# Side-chain swaps in a minibinder against Thermodesulfobium IF-3

Covering a nonpolar patch is harder when polar groups run through and around it, because any that are shielded from water need new partners. The site studied here, on translation initiation factor IF-3 from Thermodesulfobium, posed this problem. A helix carrying M134, I138, N142 and F145 lay beside a loop and strand carrying L156, P157, E158 and V159.

Target sequence: MNVISKEYAVNEEIQIYPSVRLIDVDGQQLGVQSTEEALRLARAKGSDLVLIAPHGSPPVARIMDYGKFRFEQSKKEKSQRKHQRQTVVKEVRLRPAIGGNDLLTKAKAAQDFIDEGNKVKLSVIFRGREMIHMNQGIDLVNRFFALLKNAVMEKLPEVESEKHLVAIIGPAKIKQKTEQKGGLKDA

Starting binder: PSPEERRRMLKRRRLNLQIQISWLEGRITRVASSEASADSIKELNDLISQLFMVDKQLEEVEAQL

The binder had 65 residues, and all higher residue numbers below belong to the target. At the outset, its first helix placed I19, W23 and R27 against the target's helix, and N16 and Q20 against the loop and strand. Its second helix made further contacts. At each step, a script made two swaps in the current lead, the best design up to that point. Every structure and outcome described here was computed, and none was measured.

## Step 1: N16E+L44M

N16E+L44M came out behind the starting design in the prediction. Binder N16 had rested against target E158 and hydrogen-bonded to the backbone of V159, whereas L44 had no lasting contact. The variant could not be placed reliably. Glutamate lacks asparagine's hydrogen-bond donor and would bring negative charge close to E158, either of which might explain the loss.

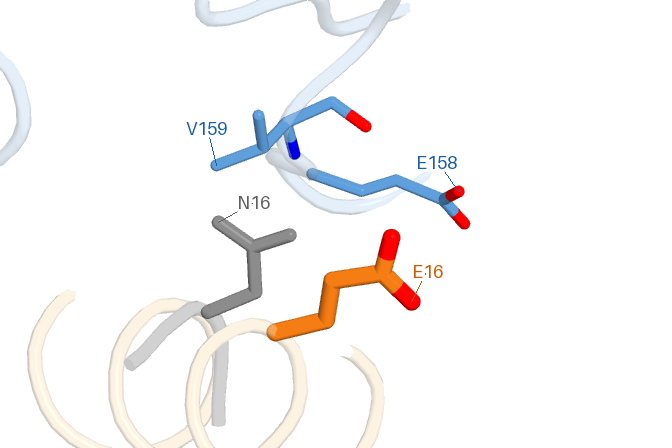
N16E near target E158 and V159, with the old side chain in gray, the new one in orange and target residues in blue. Dashes in these pictures mark polar contacts in a single prediction; a bond that most other predictions lack is treated as absent in the text.

## Step 2: P3L+E43Q

Predicted affinity was higher with P3L+E43Q, and this variant became the current lead. Neither residue at binder position 3 engaged the target, and Q43 lay against target L156 as E43 had. The binder shifted on the site. A neutral amide may be easier than a carboxylate to accommodate beside leucine, but the contacts gave no clear explanation.

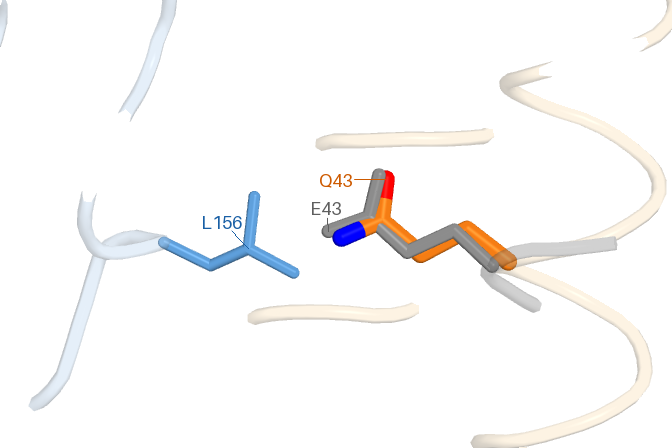
E43Q beside target L156.

## Step 3: L15Y+Q20R

L15Y+Q20R was a much poorer predicted binder than the current lead. Binder L15 had only grazed target V159, while Q20 had covered L156 and hydrogen-bonded to the backbone of P157. No dependable binding mode emerged. The longer arginine may have been unable to reproduce that bond, although the bulkier tyrosine could also have contributed.

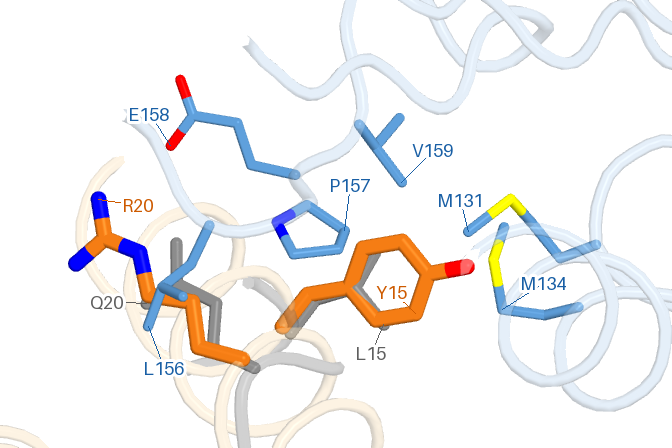
L15Y+Q20R overlaid on the earlier pose, with target M131, M134 and L156 to V159.

## Step 4: N16E+Q43N

With N16E+Q43N, the design fell far behind in the prediction. The swaps removed the binder amide that bonded to the V159 backbone and shortened the side chain lying against L156. As in step 1, the placement was uncertain. The recurrence with a different second swap pointed to N16E as a likely cause.

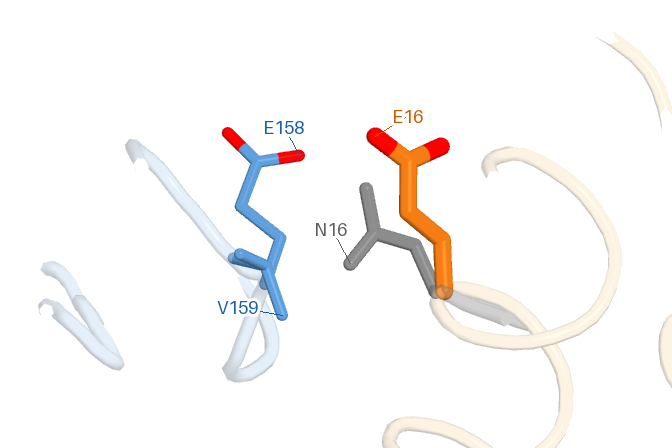
N16E with target E158 and V159.

## Step 5: L15H+L24Q

L15H+L24Q left predicted affinity about the same and was not kept. H15 brushed target M131 and V159, much as L15 had brushed V159. Q24 made weaker contact with L156 than L24 had, while binder L47 replaced Q43 against that residue. Both swapped positions appeared peripheral enough to accept these more polar side chains.

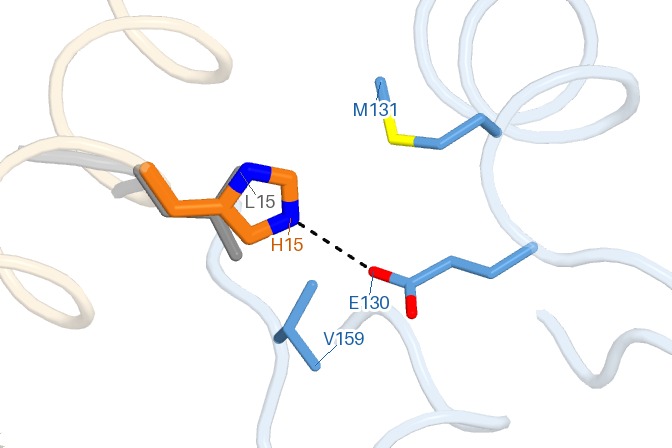
L15H near target E130, M131 and V159, with the old binder overlaid on the new pose.

## Step 6: R12K+R27Y

The R12K+R27Y variant was a better predicted binder and took over as the current lead. K12 lightly touched target V159 and E160, where R12 had made no persistent contact. Y27 kept the contact that R27 had with F145, but not its backbone hydrogen bond to N142. Binder R30 gained a hydrogen bond to N142, and Q43 left L156. An aromatic ring plausibly suited F145 better than arginine did, though the two swaps were not tested separately.

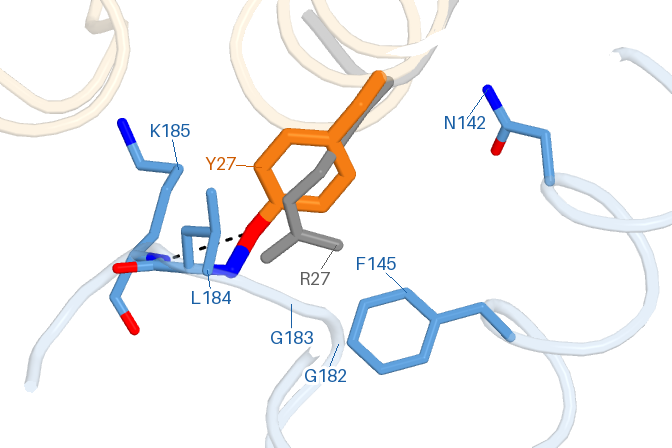
R27Y with target N142, F145 and G182 to K185.

## Step 7: Q20V+Y27W

Q20V+Y27W was expected to reduce affinity sharply. Binder Q20 had bonded to the P157 backbone and Y27 had rested on F145, but the variant had no well-defined position on the target. Valine's side chain cannot form hydrogen bonds, so one anchor was necessarily removed. Whether the larger ring also fitted poorly at position 27 remained unresolved.

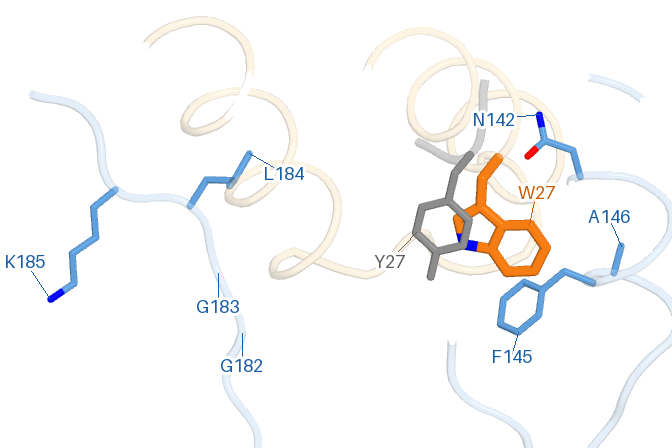
Y27W with target N142, F145, A146 and G182 to K185.

## Step 8: R30W+D39R

R30W+D39R came out ahead in the prediction and was carried forward. Like R30, W30 hydrogen-bonded to target N142, and it also lay against F145 and A146. R39 just reached L184, whereas D39 had no regular partner. As the binder shifted, W23 gained a backbone hydrogen bond to N142 and L24 settled against L156. Tryptophan offers both a donor and a broad nonpolar face, which made R30W the likelier contributor, though this was not isolated.

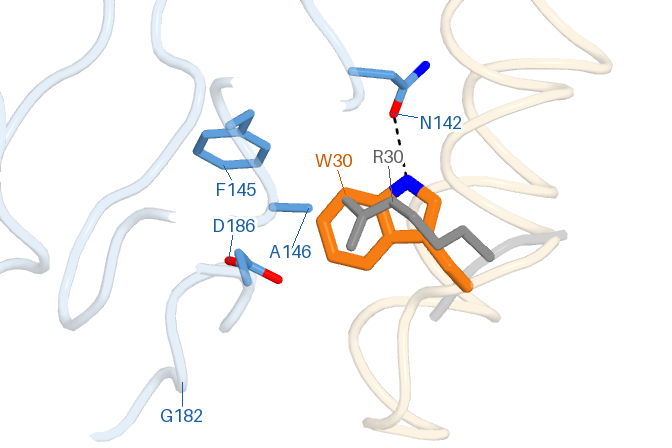
R30W among target N142, F145, A146, G182 and D186.

## Step 9: N16Y+I19M

Predicted affinity was far lower for N16Y+I19M. In the current lead, N16 bonded to the V159 backbone and I19 nestled among target M134, I138, P157 and L165. The variant's placement was too uncertain to assign contacts. Tyrosine probably could not match the short reach of asparagine, and flexible methionine may have filled the nonpolar pocket less well than branched isoleucine.

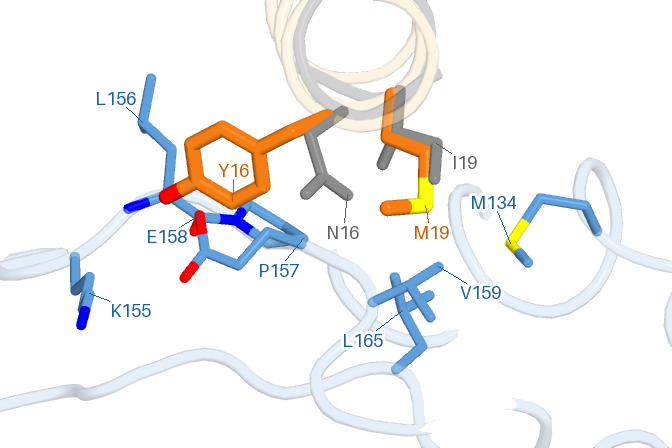
N16Y+I19M overlaid on the earlier pose, with target M134, K155 to V159 and L165.

## Step 10: N16L+S22T

N16L+S22T also made a much poorer predicted binder. Binder S22 had touched target I138 and N16 had anchored the strand, but no reliable complex was obtained after the swaps. Leucine is close to asparagine in size and carries no charge, so the result suggested that losing the amide mattered even without added bulk or repulsion. A contribution from S22T could not be excluded.

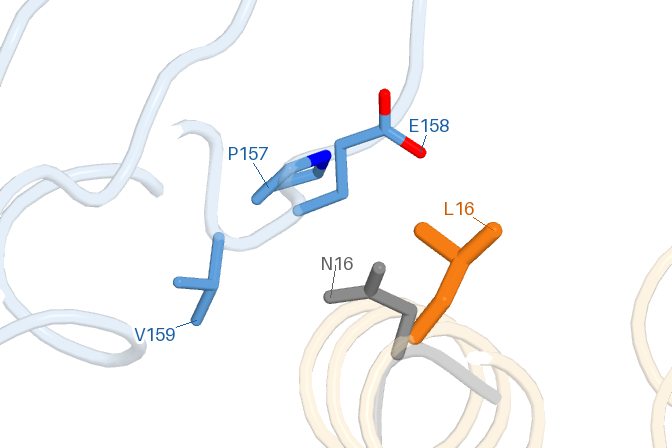
N16L overlaid on the earlier pose, with target P157, E158 and V159.

## Step 11: S33D+S34E

S33D+S34E was expected to enhance affinity, and the variant became the current lead. These binder positions, in the connecting loop and at the start of the second helix, had no sustained target contact before or after. The binder shifted, and Y27 gained a backbone hydrogen bond to N142. Acidic residues can stabilize the start of a helix, so the effect may have been indirect, but no contact of the swapped residues explained it.

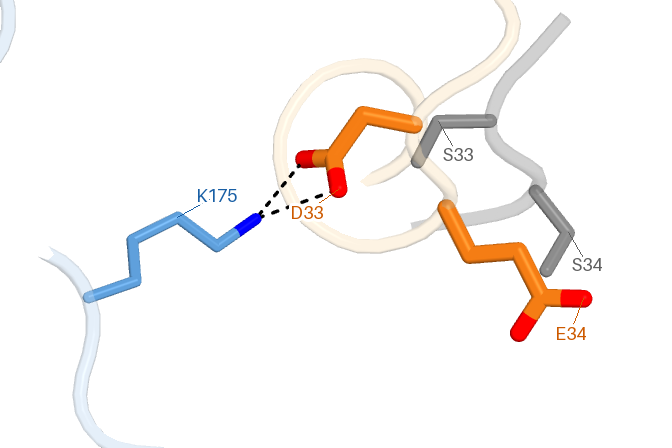
S33D+S34E shown with target K175.

## Step 12: Q20K+W30F

The prediction put Q20K+W30F far behind the current lead. K20 stayed against L156 and formed a salt bridge with E158, but lacked the bond from Q20 to the P157 backbone. F30 only skimmed N142, giving up W30's hydrogen bond and its contacts with F145 and A146. The binder moved, and Y27 lost its bond to N142. The new charge pair apparently could not offset these combined losses.

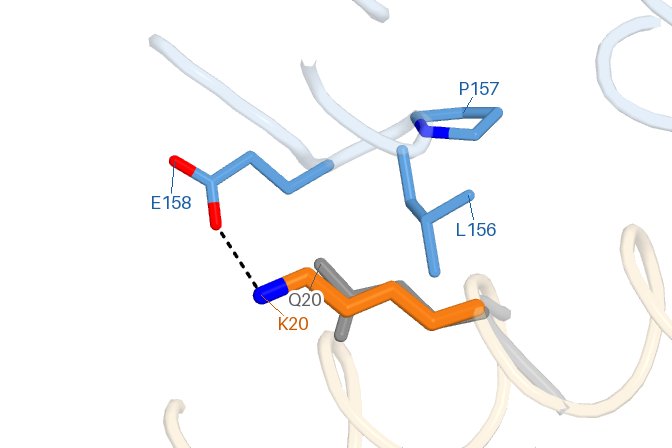
Q20K with target L156, P157 and E158, with the old binder overlaid on the new pose.

## Step 13: S22A+S40A

S22A+S40A made no appreciable difference to predicted affinity, so the current lead stood. A22 touched target I138 just as S22 had, and position 40 remained out of regular contact. Neither serine hydroxyl therefore seemed important.

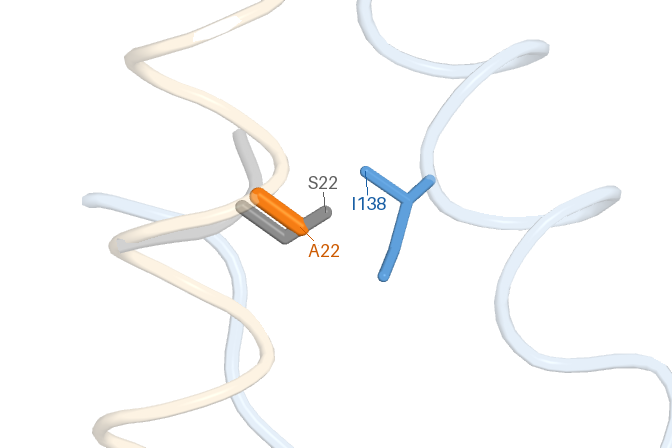
S22A next to target I138.

## Step 14: S22Y+W23N

A large drop in predicted affinity followed S22Y+W23N. Binder W23 had spanned the site, contacting I138, V141, N142 and F145 on the target's helix and M153, L156 and P157 opposite them. The variant found no convincing binding position. Small, polar asparagine would leave much of this surface uncovered, and tyrosine at position 22 may also have crowded I138.

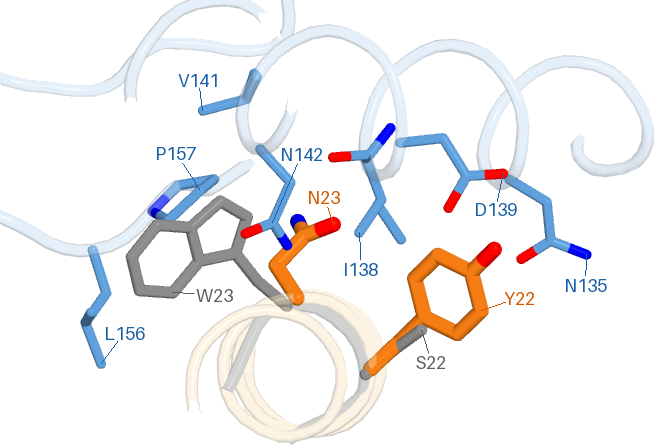
S22Y+W23N overlaid on the earlier pose, with target N135, I138, D139, V141, N142, L156 and P157.

## Step 15: K12L+Q20R

K12L+Q20R was a poorer predicted binder than the current lead. L12 lost the faint contact that K12 had with V159. R20 remained against L156 but exchanged the P157 backbone bond for a salt bridge with E158. Together with step 12, this suggested that a charge pair, which must compete with water, was worth less here than glutamine's bond to the backbone.

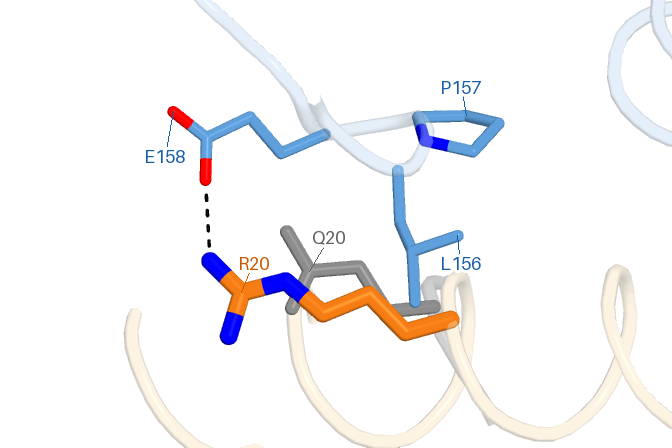
Q20R with target L156, P157 and E158.

## Step 16: I19T+S22I

For I19T+S22I, predicted affinity was lower. T19 retained I138 and P157 but no longer reached M134 or L165, and I22 touched I138 as serine had. Binder L15 gained contact with V159, while Q20 lost its bond to the P157 backbone. The smaller, more polar threonine probably underfilled the pocket, and the change seemed to disturb the neighboring anchor.

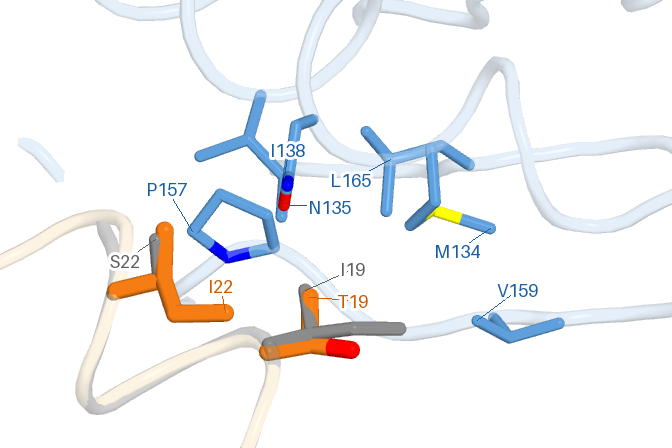
I19T+S22I with target M134, N135, I138, P157, V159 and L165.

## Step 17: L15F+Y27N

L15F+Y27N came out far behind in the prediction. Binder L15 had been in marginal contact with M131 and V159, whereas Y27 had covered F145 and made a backbone hydrogen bond to N142. The variant's orientation was unresolved. Asparagine probably offered F145 too little surface. Phenylalanine at position 15 might also have been too large, as tyrosine might have been in step 3.

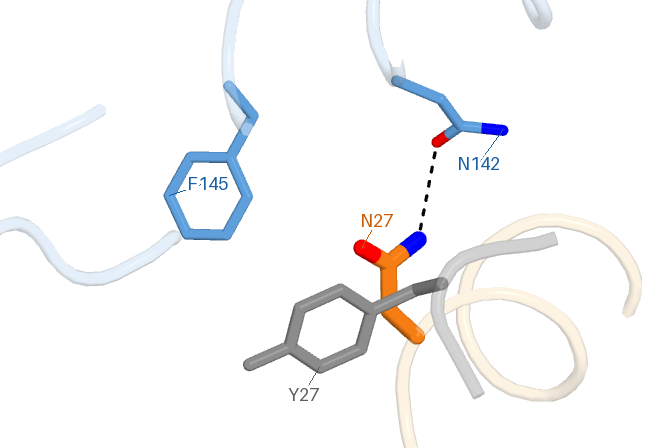
Y27N beside target N142 and F145.

## Step 18: I19K+S22M

I19K+S22M was expected to reduce affinity greatly. Binder I19 had occupied the pocket lined by M134, I138, P157 and L165, with S22 alongside I138, and the variant yielded no trustworthy pose. Lysine would place a charge among nonpolar side chains, a likely penalty, although the effect of the longer methionine at position 22 could not be separated.

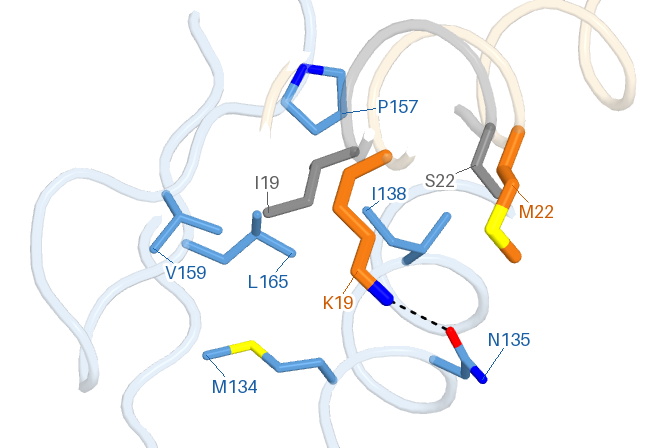
I19K+S22M with target M134, N135, I138, P157, V159 and L165.

## The resulting design

The best design was the lead from step 11, which carried P3L+R12K+R27Y+R30W+S33D+S34E+D39R+E43Q. It was a far better predicted binder than the starting design, and its confidently modelled interface rested on the first helix.

Final binder: PSLEERRRMLKKRRLNLQIQISWLEGYITWVADEEASARSIKQLNDLISQLFMVDKQLEEVEAQL

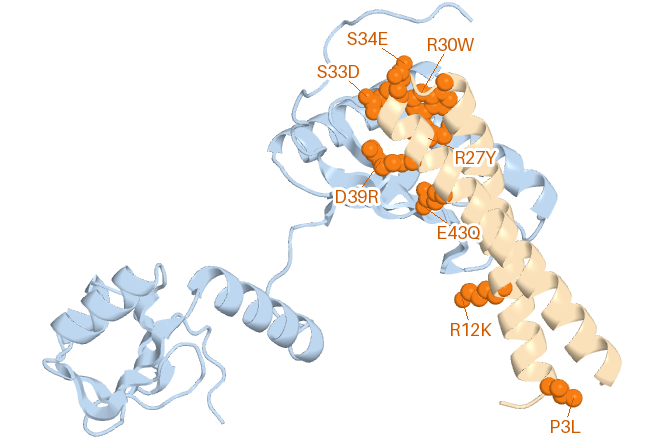
The whole final complex, with the target in pale blue, the binder in pale orange and side chains that differ from the start as orange spheres.

## What the target wants from a binder

The predictions favored a nonpolar core flanked by hydrogen bonds. At the center, binder I19 filled the pocket formed by target M134, I138, P157 and L165, and the large ring of W23 bridged the target's helix and loop. Along one edge, the neutral amides of N16 and Q20 bonded to the backbones of V159 and P157. Every variant that replaced one of these four residues had lower predicted affinity, although each also carried a second swap.

At the other end, the predictions favored aromatic side chains over F145: tyrosine at binder position 27, and tryptophan at position 30, where it could also bond to N142. Position 22 did equally well with serine or alanine, while larger residues appeared only in poorer predicted binders. L24 added contact with L156 but seemed replaceable.

The changes to avoid, on these predictions, were placing charged or small polar residues in the core, removing either amide, and trading the P157 backbone bond for a salt bridge to E158.